# A nanobody against the UPF0758 protein CT0611, substitution by substitution

The surface covered by this nanobody was a patchwork of loops, strands and part of a helix, mixing charged side chains, hydrophobic residues and exposed backbone. It belonged to the target, UPF0758 protein CT0611 from *Chlorobaculum tepidum*. Every structure and outcome here was computed rather than measured.

Target sequence: MNLKVKGARDVFEYMKGRIPDETKEHLFVLFLSTKNQILRHETITIGTLTASLIHPREIFKAAIRESAHSIILVHNHPSGDVQPSNADKQVTSILKKAGDLLQIELLDHVIVGNNDWFSFRDHALL

Starting nanobody: QVQLQESGGGLVQPGSSLRLSCAASGFTFSLHYMFWVRQAPGKGPEWVSKINPSGSYTSYATSVKGRFSISRDNPSKTLYLQMNSLRPEDSAVYYCAKMYEYDSGTYSRGQGTQVTVSS

Modelled complex:
Amino acid sequence: MNLKVKGARDVFEYMKGRIPDETKEHLFVLFLSTKNQILRHETITIGTLTASLIHPREIFKAAIRESAHSIILVHNHPSGDVQPSNADKQVTSILKKAGDLLQIELLDHVIVGNNDWFSFRDHALL
Amino acid sequence: QVQLQESGGGLVQPGSSLRLSCAASGFTFSLHYMFWVRQAPGKGPEWVSKINPSGSYTSYATSVKGRFSISRDNPSKTLYLQMNSLRPEDSAVYYCAKMYEYDSGTYSRGQGTQVTVSS
Repeated sequence: MNLKVKGARDVFEYMKGRIPDETKEHLFVLFLSTKNQILRHETITIGTLTASLIHPREIFKAAIRESAHSIILVHNHPSGDVQPSNADKQVTSILKKAGDLLQIELLDHVIVGNNDWFSFRDHALL
Repeated sequence: QVQLQESGGGLVQPGSSLRLSCAASGFTFSLHYMFWVRQAPGKGPEWVSKINPSGSYTSYATSVKGRFSISRDNPSKTLYLQMNSLRPEDSAVYYCAKMYEYDSGTYSRGQGTQVTVSS
């Protein structure tokens, strides 16, 4: 049974217990159905996020194989501070542009911390 | 149509208090997470605080924790931000916002209310 996400809180709840090493920064992609159900997730990077480590071609190849309608990016800040960095914003911009071209929408980017989250969509950054 | 209108900002001295209000209409206010965002000149938006539908859960940005208090009154469809011990770095336009819903695809915030803290 696939979890439906209605907003960023549901993404945050989904990620609980699914981050292997919370002391390290992870970037994940969630692949979504047309009904915003999580089909599966995939780890993209582990370590400090930079735009040079992001390969849209590989992310969207996976999205196409999953028959994803849309994607959500998730990453954790080990500090617990969920405010986005400039690198977070750059990565989001790159993947938004690629998704718009391929018509596989980047629906949100959610940063997760200890007991809180930050959504790019909630803050008009996406 | 979602409408959000902030009020209560002003020019105050450091250490002062202000209470911001946000009047909401056009959606079922009592079912939504609500939050405050602020934006200083030349900076991007900064999340300040959020509150769940019932008002039983609140959270705050580290920079305002202990000084600011978010609350809501669901019958009057009003969101509040009590700001105590104001500092010059709190100067910004303050916006209330409704949580983005993926199914509807809409983002909503008001036009903002200016808070200026200077001596």

Residues are numbered sequentially along each chain, not by an antibody scheme. In the starting model, the binder's CDR3 loop placed Tyr102 against target Val5, Lys6, Gly7, Ile72, Leu107 and Asp108, while binder Tyr100 and Tyr107 met the target loop from Arg121 to Ala124. CDR1 and CDR2 reached target Arg9, Asp116 and Trp117. Each round was built on, and compared with, the best design so far, called the template.

## Round 1: L31N

The predicted verdict on L31N was that binding held steady. Neither leucine nor asparagine at this CDR1 position kept a lasting contact with the target. In the binder's framework, Trp47 gained a hydrogen bond to target Gln83, while Pro45 left target Leu125. The template stayed as it was.

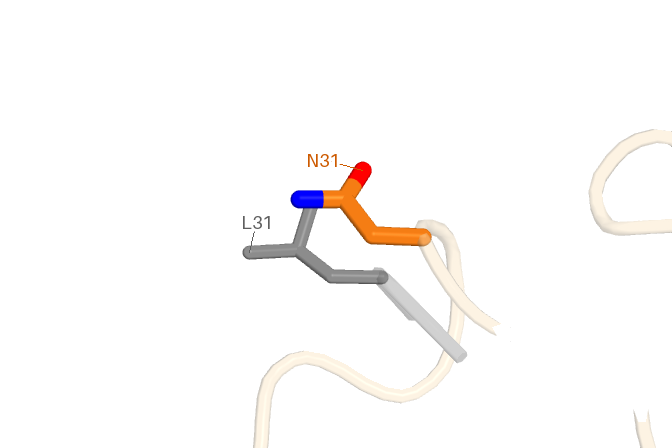
L31N, with the old side chain gray and the new one orange; target residues, blue in these close-ups, were too distant to draw. The close-ups each come from a single predicted structure, whose polar contacts are dashed; the description keeps to bonds found in a majority of the models.

## Round 2: L31D

The effect of L31D on modelled binding was slightly favorable. Aspartate made no persistent target contact either, so the contacts did not explain the gain, though longer-range attraction to positive charges on the target was possible. Asp31 entered the template.

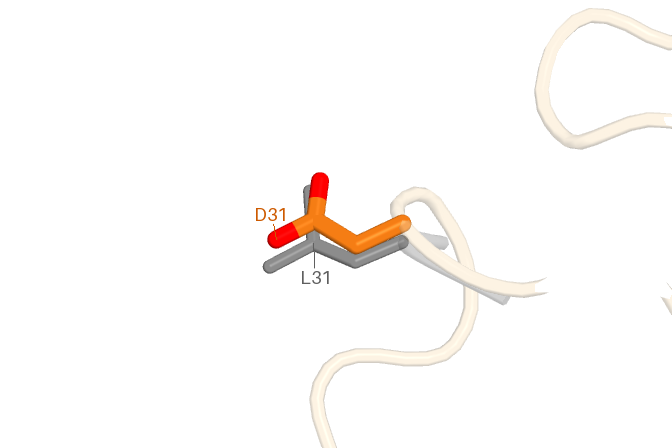
L31D, with no target residue near enough to draw.

## Round 3: E101M

The model suggested that E101M severely hindered recognition of the target. Binder Glu101, in CDR3, had only grazed target Lys6, yet with methionine the nanobody could not be placed reliably. The negative charge may have suited this lysine-bearing surface or helped shape the loop, but so light a contact left the cause unclear. Glu101 stayed.

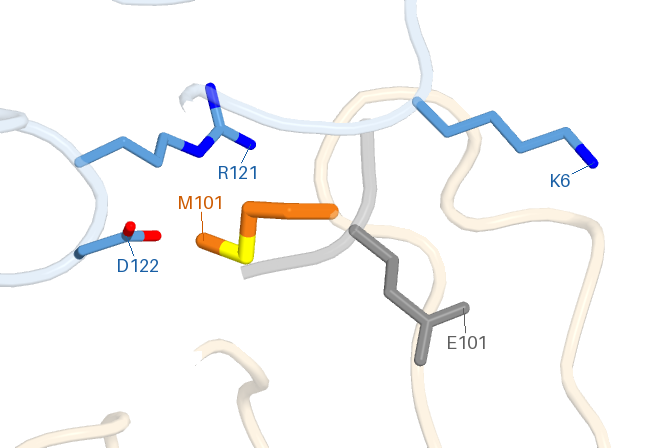
E101M with target Lys6, Arg121 and Asp122.

## Round 4: S59K and E101V

Together, S59K and E101V amounted to a large downgrade in predicted binding. Binder Ser59, in CDR2, had hydrogen-bonded to target Asp116. Lysine was much longer, and valine again removed the charge at binder position 101. No trustworthy complex emerged. Losing Glu101 might have been enough, given round 3, so Lys59 could not be judged separately. Neither was kept.

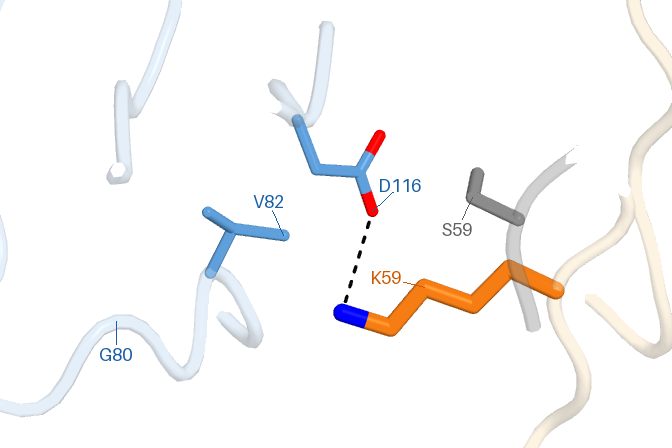
S59K with target Gly80, Val82 and Asp116.

## Round 5: Y102F

As for Y102F, the nanobody was expected to bind far more loosely. Besides packing its ring against the target, binder Tyr102 had paired its backbone with that of target Lys6 and hydrogen-bonded to target Asp108 and the Ala8 backbone. Phenylalanine lacks only the hydroxyl, yet gave no dependable placement. That suggested the hydroxyl's hydrogen bonds helped anchor CDR3. The template kept tyrosine.

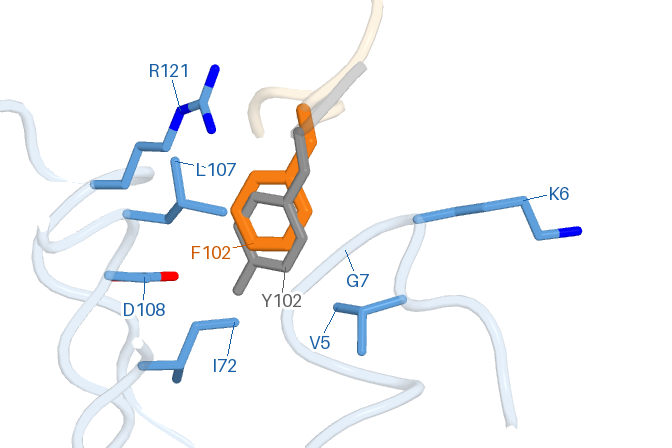
Y102F with target Val5, Lys6, Gly7, Ile72, Leu107 and Asp108.

## Round 6: H32Y, F35H and M99E

In combination, H32Y, F35H and M99E pushed computed binding upward. In CDR1, His32 had lacked a stable contact, and Tyr32 just brushed target Arg9. Binder Phe35 had rested on target Asp122 and His123, whereas His35 both packed against Asp122 and hydrogen-bonded to it. In CDR3, Met99 had scarcely reached target Asp122, while Glu99 lay against target Arg9 and formed a salt bridge with it. The backbone of binder Asp31 also gained a hydrogen bond to that arginine.

Giving charged target residues polar partners plausibly helped, but no single substitution could take the credit. All three were carried forward.

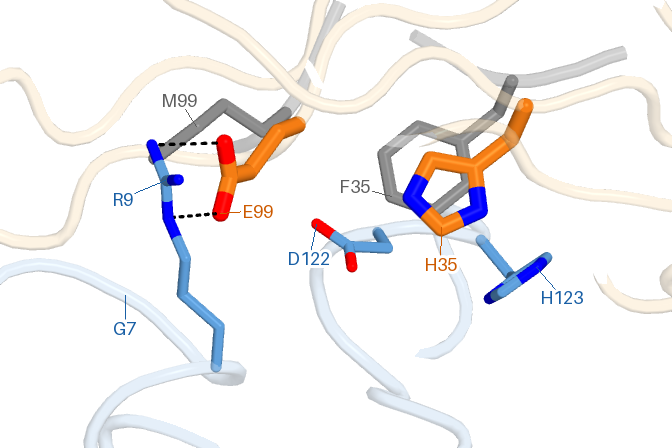
F35H and M99E with target Gly7, Arg9, Asp122 and His123.

## Round 7: H35F, E99M and Y102I

The verdict on H35F, E99M and Y102I was much worse predicted binding. The first two undid part of round 6, removing the side chains that bonded to target Asp122 and Arg9. Isoleucine took away both the ring and the hydroxyl of binder Tyr102, which by now also touched target Val11. The model found no convincing arrangement, consistent with round 5, although the effects could not be separated. The template was unchanged.

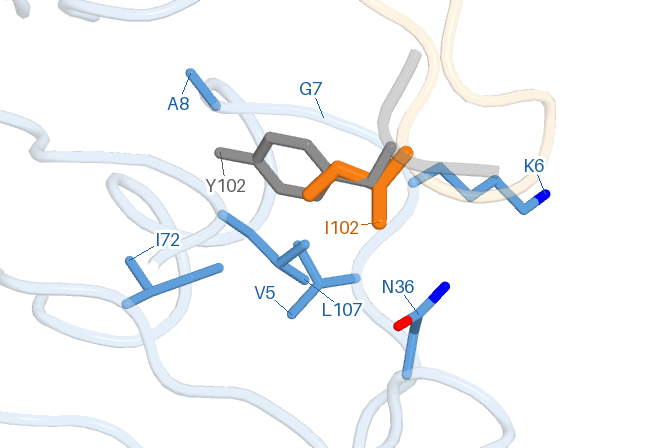
Y102I with target Val5 through Ala8, Asn36, Ile72 and Leu107.

## Round 8: Y107I

The effect of Y107I on predicted binding was neutral. Binder Tyr107, in CDR3, had leaned on target Asp122 and Ala124, and isoleucine kept only the Ala124 contact. Binder His35 and Tyr57 gained packing against target His123 and Asp116, respectively, perhaps compensating. The ring seemed dispensable here, but Tyr107 stayed.

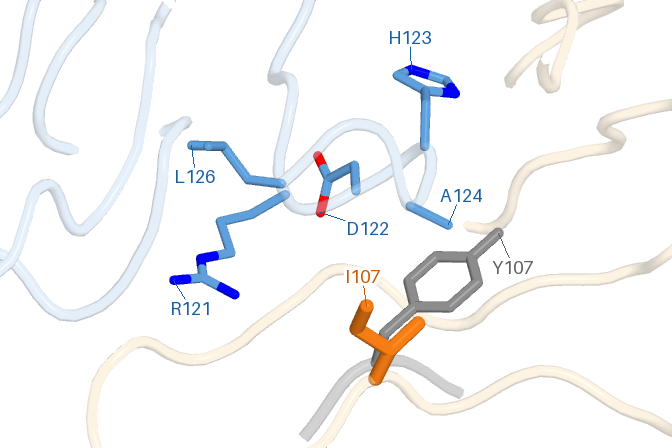
Y107I with target Arg121 through Ala124 and Leu126.

## Round 9: H35F, E99M and E101K

The model suggested that H35F, E99M and E101K together greatly hindered recognition. The binder again lost its polar partners for target Asp122 and Arg9, and position 101 turned positive near target Lys6. No reliable complex was obtained. Charge repulsion was plausible, but uncharged replacements had also fared badly, and the common thread was losing Glu101. None of the three was kept.

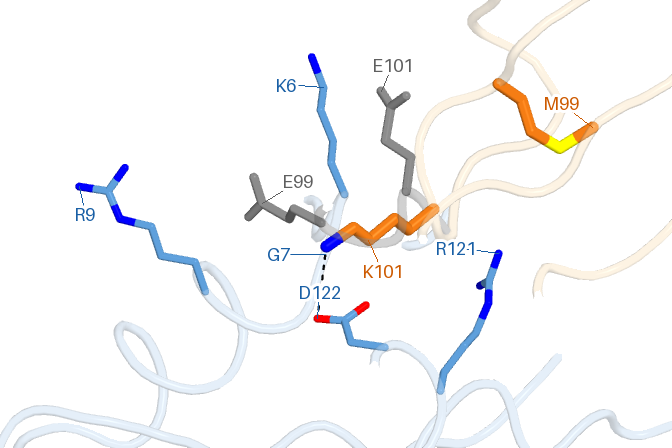
E101K and E99M with target Lys6, Gly7, Arg9, Arg121 and Asp122.

## Round 10: Y33H

Y33H was a large upgrade to modelled binding. Binder Tyr33, in CDR1, had lain against target Arg9 and Trp117. The smaller histidine kept the Trp117 contact, left Arg9 and hydrogen-bonded to target Asp116. Binder Asp31 and Tyr32 now packed against Arg9, with Asp31 forming a salt bridge.

Histidine may therefore have supplied a polar partner while making room for its neighbors. The gain came even though framework Val37, Pro45 and Trp47 lost contact with target His123, Leu125 and Phe118, respectively. His33 joined the template.

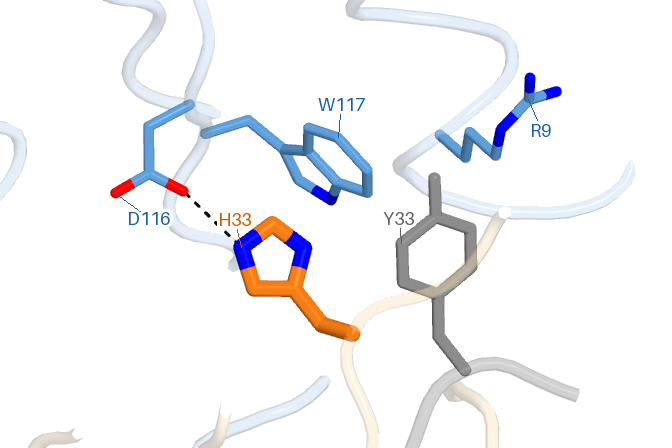
Y33H with target Arg9, Asp116 and Trp117.

## Round 11: Y100M

With Y100M, the nanobody was expected to bind about as well as the template. Like tyrosine, methionine at this CDR3 position lay along target Arg121 and hydrogen-bonded through its backbone to target Asp122. Elsewhere, binder Tyr57 gained a hydrogen bond to target Gln83, while binder Glu99, Tyr102 and Tyr107 gave up some contact. A flexible hydrophobic chain apparently could stand in for the ring, but it was not adopted.

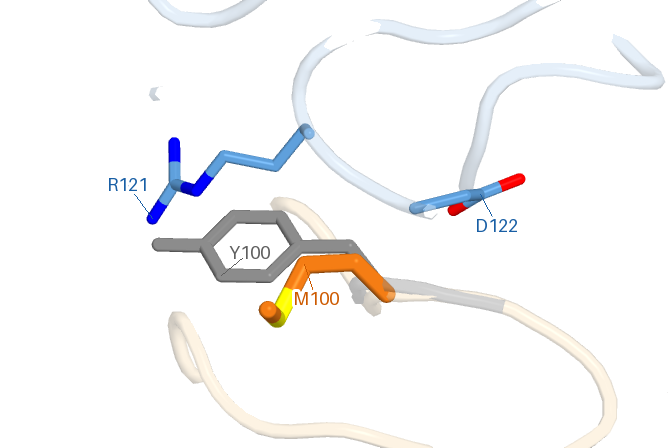
Y100M with target Arg121 and Asp122.

## Round 12: Y100D

Y100D pushed predicted binding sharply downward. The model could no longer settle the nanobody on the target. Aspartate might have been attracted to target Arg121, but it offered little surface for the packing that tyrosine and methionine had provided, and it may have been repelled by target Asp122. It was rejected.

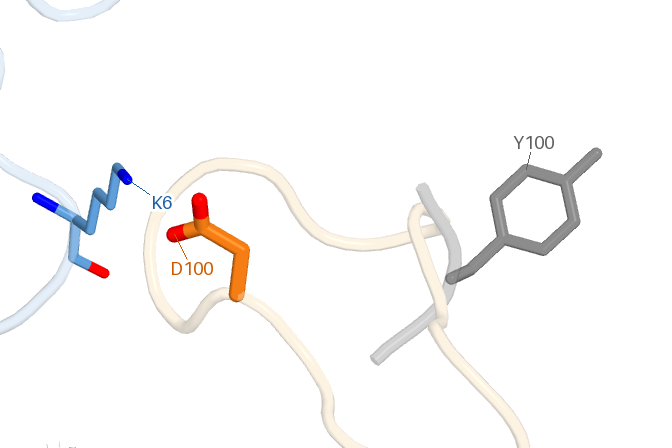
Y100D with target Lys6, the old binder overlaid on the new pose.

## Round 13: Y100W

The computed verdict on Y100W was improved binding. Tryptophan kept tyrosine's packing against target Arg121 and its backbone hydrogen bond to target Asp122, so the contacts alone did not explain the gain. Its broader ring may have covered the arginine better, a reading that also fitted the tolerance for methionine and the poor result with aspartate. Trp100 was carried forward.

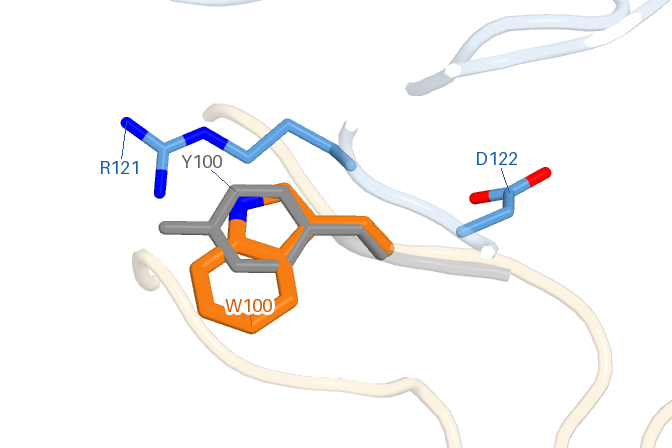
Y100W with target Arg121 and Asp122.

## Round 14: Y102W

The effect of Y102W on modelled binding was detrimental. Tryptophan preserved the packing, the backbone pairing with target Lys6 and a hydrogen bond to target Asp108. However, it pressed against target Ala8 instead of hydrogen-bonding to its backbone, and binder Glu99 lost its bonds to the backbone of target Ala8 and Arg9. Unlike phenylalanine, tryptophan has a side-chain donor, which may have limited the damage, but its bulk seemed to disturb the fit. Tyr102 remained.

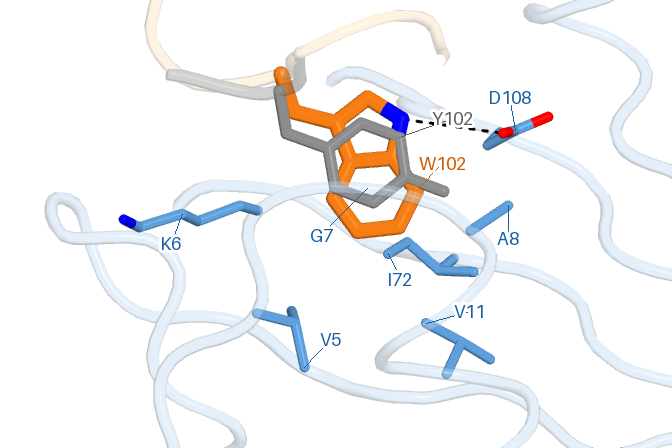
Y102W with target Val5 through Ala8, Val11, Ile72 and Asp108.

## Round 15: H35Y

The model suggested that H35Y had little effect on recognition. In this template, binder His35 only skimmed target Asp122 and His123. Tyrosine packed against both and hydrogen-bonded to Asp122, yet brought no clear advantage, for reasons the contacts did not reveal. His35 stayed.

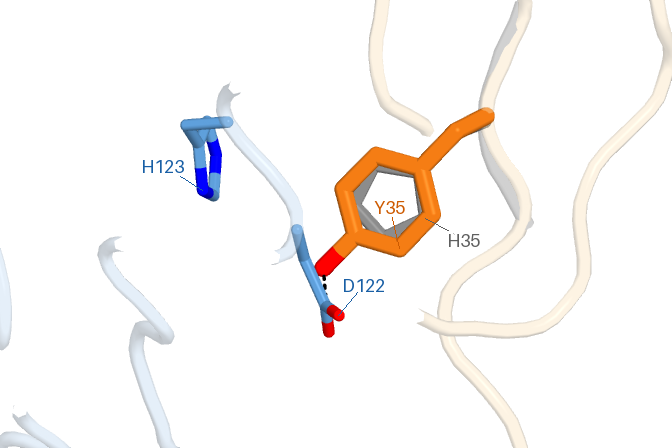
H35Y with target Asp122 and His123.

## Round 16: K50N

K50N was a neutral substitution for predicted binding. Binder Lys50, in CDR2, had formed a salt bridge with target Asp116 in the starting design, but by now merely rested against target His123, as did asparagine. Binder His35 and Tyr57 gained packing, while binder Glu99 and Tyr107 lost hydrogen bonds to the target backbone, and Glu99 approached the like-charged target Asp122. These shifts may have cancelled out. Lys50 was retained.

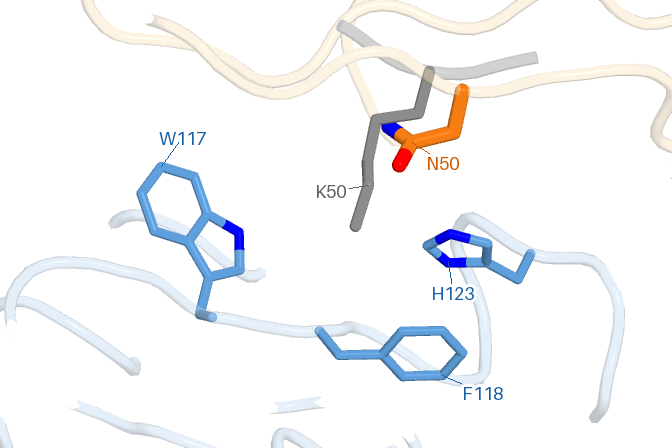
K50N with target Trp117, Phe118 and His123.

## The best design

The best design came from round 13 and ranked far above the start, with a confidently predicted interface. It carried L31D, H32Y, Y33H, F35H, M99E and Y100W.

Final nanobody: QVQLQESGGGLVQPGSSLRLSCAASGFTFSDYHMHWVRQAPGKGPEWVSKINPSGSYTSYATSVKGRFSISRDNPSKTLYLQMNSLRPEDSAVYYCAKEWEYDSGTYSRGQGTQVTVSS

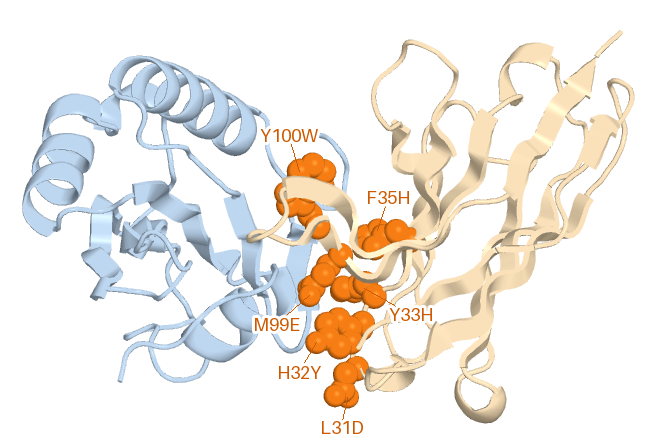
The final complex, with the target pale blue, the binder pale orange and side chains that differ from the start as orange spheres.

## What this target wanted from a binder

In CDR3, the predictions favored tyrosine at binder position 102, with its ring against the target patch around Val5 and Ile72 and hydrogen bonds to Asp108 and the Ala8 backbone. They favored a large side chain at 100 against target Arg121, with tryptophan the best tried, and glutamate at 101 despite its slight contact. In the final model, binder Glu99 bonded to the backbone of target Ala8 and Arg9, and binder Asp103 engaged target Lys4 and Asn36, though neither was tested alone.

In CDR1, the predictions favored histidine at 33 beside target Asp116 and Trp117, with binder Asp31 and Tyr32 gathered around target Arg9. Binder positions 35, 50 and 107 tolerated tyrosine, asparagine and isoleucine, respectively. The changes to avoid, by these predictions, were removing the hydroxyl or enlarging the ring at 102, placing aspartate at 100, and giving up the glutamate at 101.